The binder covers a patch of loops and helices on epoxyqueuosine reductase QueH, where exposed hydrophobic side chains lie among polar and charged ones. All structures and outcomes here are computed predictions, not measurements.

Target: MKSLLLHICCAPDGTIPWTALIEEGYDVTGYFYGLNIHPEAEYIRRKEAVEKLASSLSRPLAIEPYDPQIWFKRTAILASEPEGGARCTLCFELQLEGAAKKAAELSYSWLCTTLTISPHKDPERINALGEAVATRYGLRWLHKVWRKNNGFVRSVKASHELGLYRQNYCGCSYSAKTTETRR

Starting minibinder: GEEEEMRRLLEEEGFEEEAIEQLLDLGLDPEAFRNVKERDPEALEEVRDLANEMAGDPAFREEVERMKAQQDRMSPFAFFRYVFDRVLLFALR

Backbone model:
Amino acid sequence: MKSLLLHICCAPDGTIPWTALIEEGYDVTGYFYGLNIHPEAEYIRRKEAVEKLASSLSRPLAIEPYDPQIWFKRTAILASEPEGGARCTLCFELQLEGAAKKAAELSYSWLCTTLTISPHKDPERINALGEAVATRYGLRWLHKVWRKNNGFVRSVKASHELGLYRQNYCGCSYSAKTTETRR
Amino acid sequence: GEEEEMRRLLEEEGFEEEAIEQLLDLGLDPEAFRNVKERDPEALEEVRDLANEMAGDPAFREEVERMKAQQDRMSPFAFFRYVFDRVLLFALR
């Protein structure tokens, strides 16, 4: 059985990919990065949703210790970039780098991400980042475009059926537009 | 202007008049619409079919008003995903 670490960006986006990989015969462990999610209260909500998903599938989940200063230190030079630009690309890379490092520590062979389920993200860019990161850590990258075959719609429906928390912003403080941040 | 452009985009995708009138109130960004049409046409078709079916439902009109109230809190791409989420979730109620 092939061991695979699945990077879970959020619980709803993980519903379809995780089950699909199990059905394809992978021994799947989930991985939640989370350092890109602020404030800590939001991180906790998303972490608990990923834990709920993993529990519903009876599958192991690795969680990166929450130290968001690591993320801020790496991204600070790009603080002024627009959403969806260079800062978000670096954010994807940092998440995938954390996943690759964890997979190598666990002696896993395969790496994949849930990021390609989003209807507005660029799957070619994400898969290219993943391939590069996986290669650096001696891992094999599993190329997936999870939104295919209505994957995004199916993930929304699956998350509803499981009662998973759904976020209303990307996750980082740079992307948050709360009442507090507007004024 | 952008409203006329958004109306044309919605019409071309097959949104019906009542759904278009409600969705134009959201002030959706035409570039975000084109991005999703290019990258995930299947999801767009599902949202279209649901919006057409639910147009005219007073509860859905209230949902559109709640979505509009959130627009200033999100980037154009985030708002589009939020709208997709809300339409899909409303249909499940």

Each step alters the reference, the best design so far, and is compared with it. Substituted positions always belong to the binder.

## Step 1: positions 40 and 42

Applied to the starting design, D to F at position 40 with E to T at position 42 strongly disfavors predicted binding. The binder's D40, in a loop, rests against target P119 and R147, while its E42, in helix 4, hydrogen-bonds to the backbone of target N150. The variant cannot be placed reliably, so its contacts are unknown.

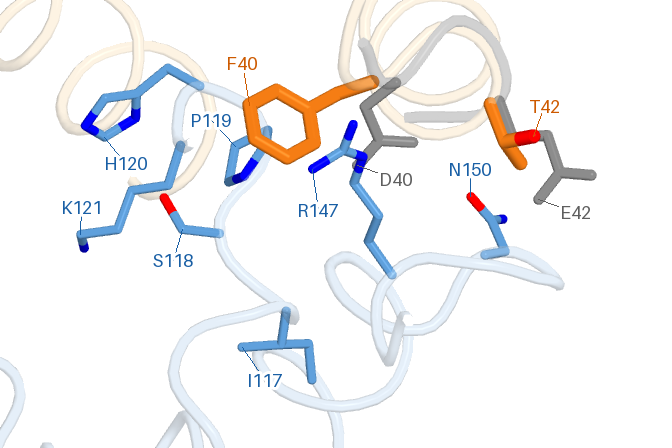
D to F at position 40 and E to T at position 42, overlaid on the reference pose near target P119, R147 and N150, with old side chains gray, new ones orange and target residues blue. Here and below, any dashes link polar atoms that lie close in one sampled model; only those that persist from model to model count as bonds in the text.

## Step 2: positions 85 and 92

D to I at position 85 with L to Q at position 92 is likely very detrimental to binding. In binder helix 6, D85 forms a salt bridge with target R166, and L92 lies against target K157 and H160. No dependable pose emerges; losing either the charge or the hydrophobic contact could be responsible.

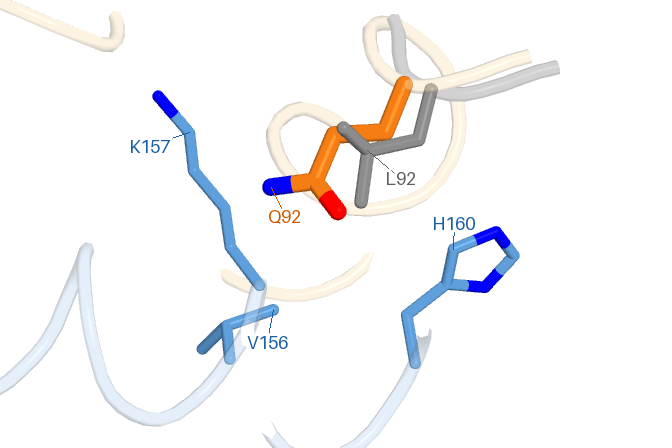
L to Q at position 92, overlaid near target K157 and H160.

## Step 3: positions 40 and 85

D to F at position 40 with D to Y at position 85 sharply reduces predicted binding. The pose is uncertain. Tyrosine cannot replace the salt bridge to target R166, but the bulky phenylalanine may also contribute.

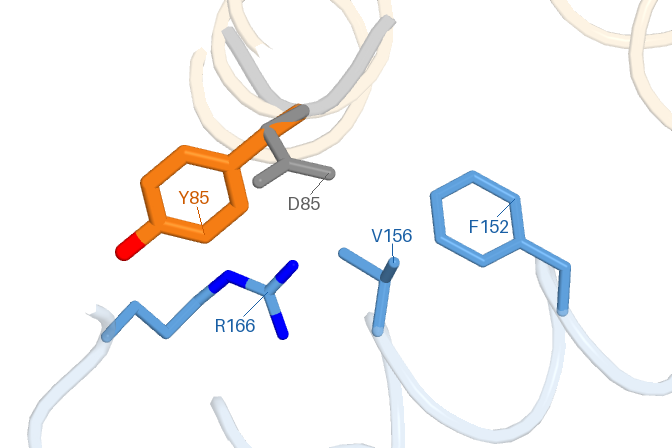
D to Y at position 85, overlaid near target F152 and R166.

## Step 4: positions 39 and 73

R to D at position 39 with R to K at position 73 is predicted to leave a far poorer binder. The binder's R39, in helix 3, pairs with target D122, and its R73 hydrogen-bonds to target T179. Placing two acids together plausibly causes repulsion, though there is no trustworthy pose to check.

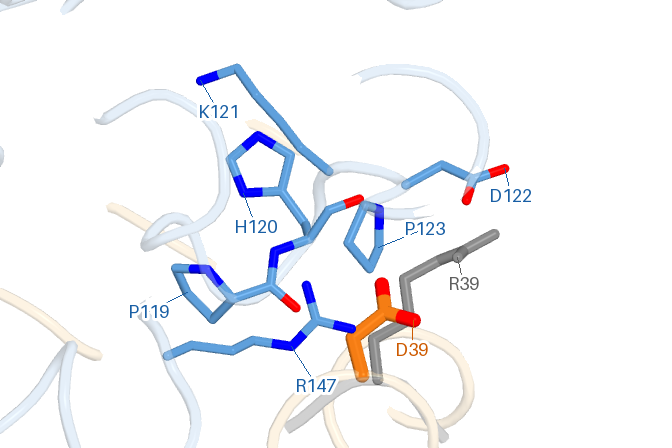
R to D at position 39, overlaid near target D122 and R147.

## Step 5: positions 35 and 46

With N to Q at position 35 and E to D at position 46, predicted affinity falls steeply. Binder N35 grazes target H120, while binder E46 touches target V153 and pairs with K157. Both substitutions preserve chemistry but alter reach, and the unresolved pose leaves the cause open.

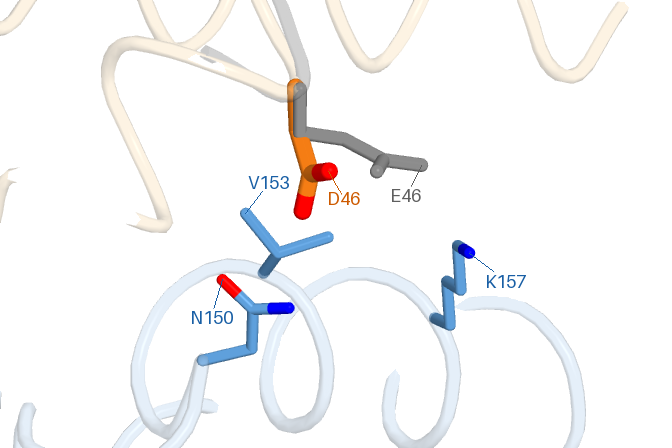
E to D at position 46, near target V153 and K157.

## Step 6: position 85

D to E at position 85 favors predicted binding. The salt bridge to target R166 persists, and the side chain now also packs against target F152 and R166. The extra methylene probably adds contact without sacrificing the charge pair. This variant becomes the reference.

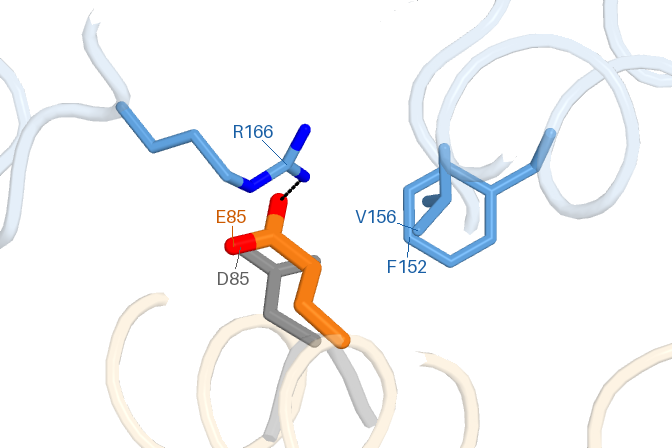
D to E at position 85, near target F152 and R166.

## Step 7: positions 46 and 72

E to L at position 46 with D to Q at position 72 is likely very harmful to binding. Binder E46 now hydrogen-bonds to target N150 besides pairing with K157, and leucine can do neither. Binder D72 only skims the target, making position 46 the likelier cause, although the variant's placement is uncertain.

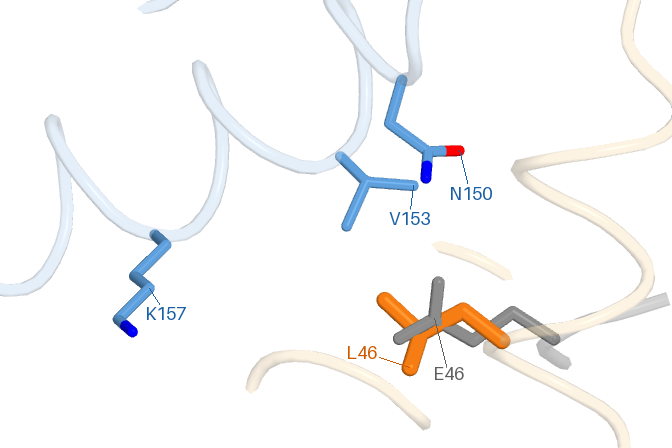
E to L at position 46, near target N150, V153 and K157.

## Step 8: positions 36 and 92

V to I at position 36 with L to P at position 92 greatly reduces modelled binding. Binder V36 sits against target H120, and binder L92 against target K157 and H160. Proline may distort helix 6, or isoleucine may crowd its site; no reliable pose distinguishes these possibilities.

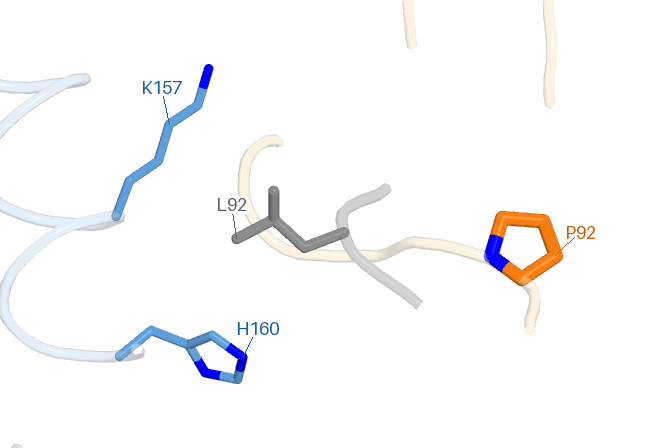
L to P at position 92, overlaid near target K157 and H160.

## Step 9: position 88

L to K at position 88 is predicted to make a much poorer binder. The leucine covers target V153 and V156. Lysine yields no convincing pose, probably because burying a charge against two valines is costly.

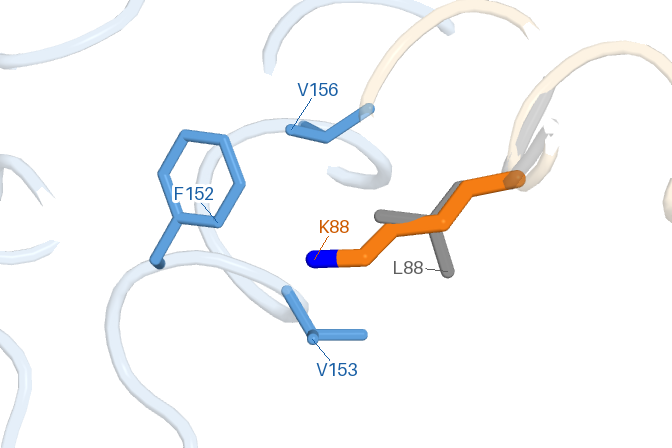
L to K at position 88, overlaid near target V153 and V156.

## Step 10: positions 46 and 84

With E to T at position 46 and F to M at position 84, predicted affinity rises substantially. Threonine keeps the hydrogen bond to target N150 and the contact with V153, but gives up the K157 salt bridge. Methionine, like phenylalanine, meets target F152, perhaps fitting more flexibly. Neither substitution can be credited alone, and both enter the reference.

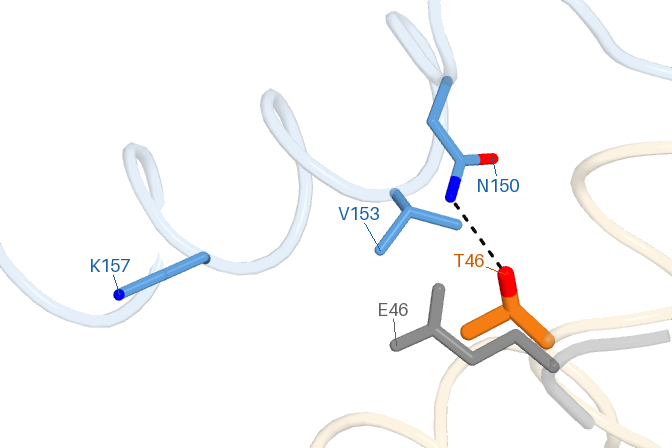
E to T at position 46, near target N150, V153 and K157.

## Step 11: positions 42 and 78

Applied to the new reference, E to A at position 42 with A to K at position 78 strongly disfavors computed binding. Binder E42 lies along target N149 and N150, making a hydrogen bond that alanine's side chain cannot. Binder A78 has no consistent target contact, but with the pose unsettled, lysine cannot be ruled out as a cause.

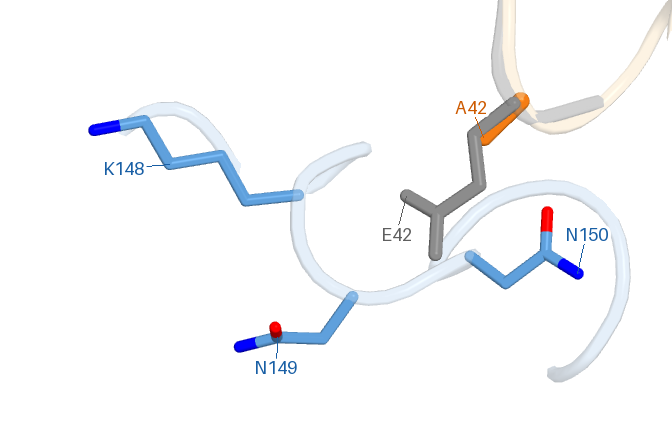
E to A at position 42, overlaid near target N149 and N150.

## Step 12: positions 36 and 42

V to A at position 36 with E to R at position 42 is likely highly detrimental to binding. Position 36 only brushes the target before and after. Arginine loses glutamate's close packing and its hydrogen bond to target N150, and binder T46 loses its bond there too, suggesting that this loop is an important anchor.

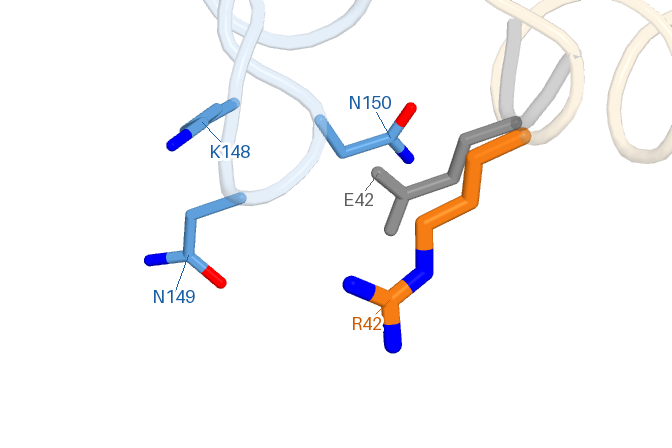
E to R at position 42, near target N149 and N150.

## Step 13: positions 75 and 84

S to A at position 75 with M to R at position 84 sharply reduces predicted binding. Alanine removes a loop hydroxyl where the binder hydrogen-bonds to target E83, and arginine puts charge where methionine meets target F152. Either could matter, and the pose is undetermined.

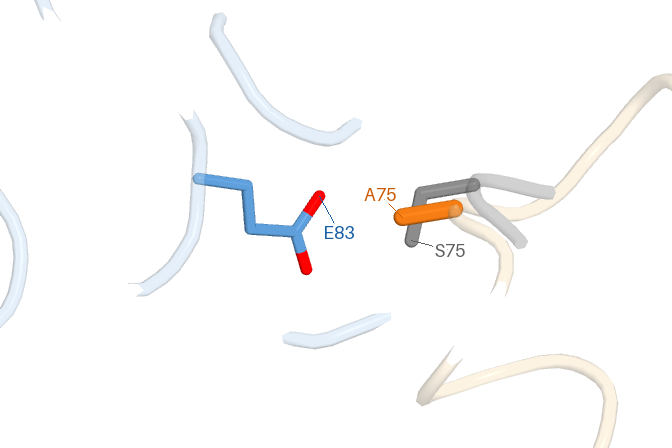
S to A at position 75, overlaid near target E83.

## Step 14: positions 40 and 92

D to A at position 40 with L to V at position 92 is predicted to leave a poorer binder. Both shorter side chains lose a partner: alanine keeps target P119 but not R147, and valine keeps target H160 but not K157. The reduced coverage may explain the decline.

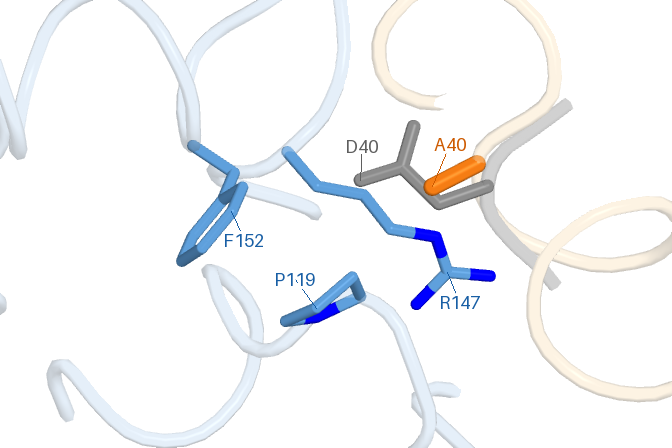
D to A at position 40, near target P119 and R147.

## Step 15: positions 81 and 88

With R to E at position 81 and L to I at position 88, predicted affinity rises. Binder R81 pairs with target D13 but sits near the target's positive K121 and R166. Glutamate trades that bridge for hydrogen bonds to target S118 and H120, and presumably relieves repulsion. Isoleucine retains target V153 and V156 and adds F152. Either substitution may drive the gain, and both are carried forward.

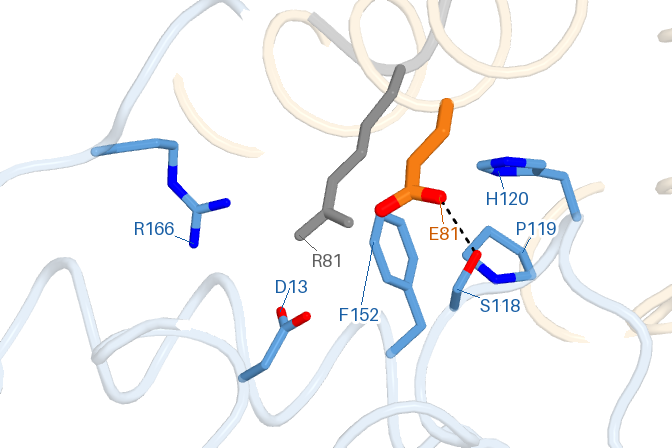
R to E at position 81, near target D13, S118, H120 and R166.

## Step 16: positions 72 and 92

D to Y at position 72 with L to V at position 92 is predicted to be roughly binding-neutral. Tyrosine gains contact with target T179, and valine here reaches both target K157 and H160. This hints that position 40 contributed to the decline in step 14, although the backgrounds differ. The reference stands.

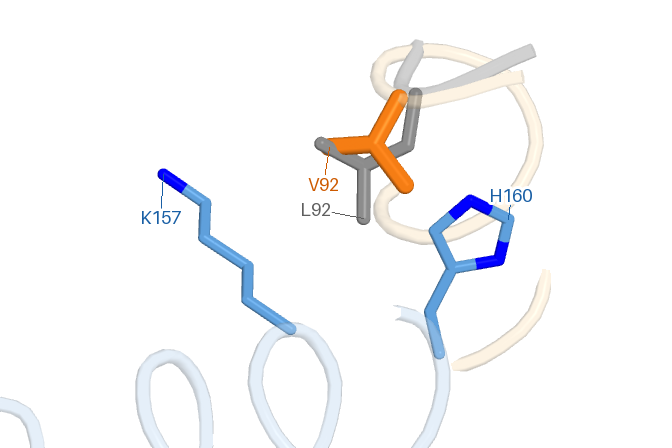
L to V at position 92, near target K157 and H160.

## Step 17: position 35

N to T at position 35 is likely neutral for binding. Asparagine hydrogen-bonds to the backbone of target H120, whereas threonine packs against that residue. Binder R39 picks up a bond to the same backbone, perhaps compensating. The substitution is not kept.

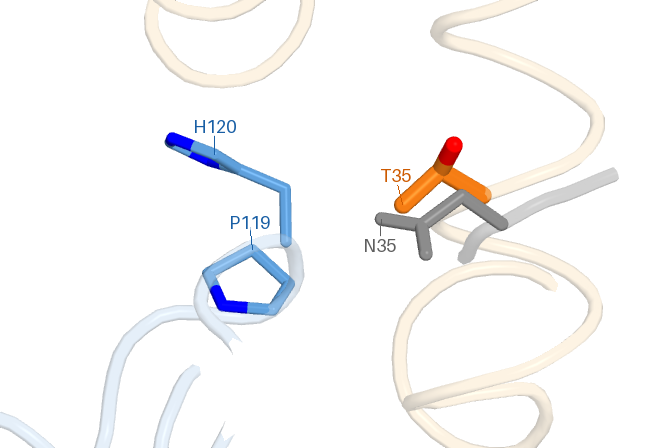
N to T at position 35, near target P119 and H120.

## The resulting design

The best design comes from step 15 and is predicted to bind far better than the start. It carries T46, E81, M84, E85 and I88.

Final sequence: GEEEEMRRLLEEEGFEEEAIEQLLDLGLDPEAFRNVKERDPEALETVRDLANEMAGDPAFREEVERMKAQQDRMSPFAFFEYVMERVILFALR

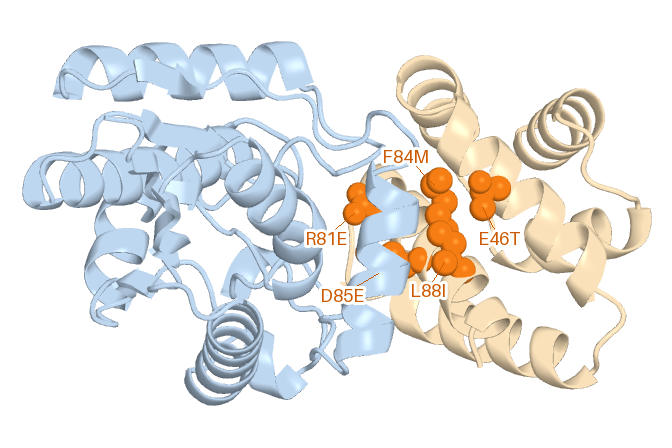
The final complex, with the target pale blue, the binder pale orange and side chains that differ from the start as orange spheres.

The predictions favor a hydrophobic face on binder helix 6, with M84, I88, L89 and L92 covering target F152, V153, V156 and H160. Beside it they favor glutamates: at position 85 to pair with target R166, and at position 81 to hydrogen-bond with target S118 and H120.

They also favor a polar anchor, with binder R39 against target D122, binder D40 against target P119 and R147, and binder E42 and T46 bonded to target N150. Since most substitutions come in pairs, many individual preferences remain inferences. The predictions argue against positive charge on the hydrophobic face, proline in helix 6, charge reversal at positions 39 or 42, and removing the acids at positions 40, 42 or 85.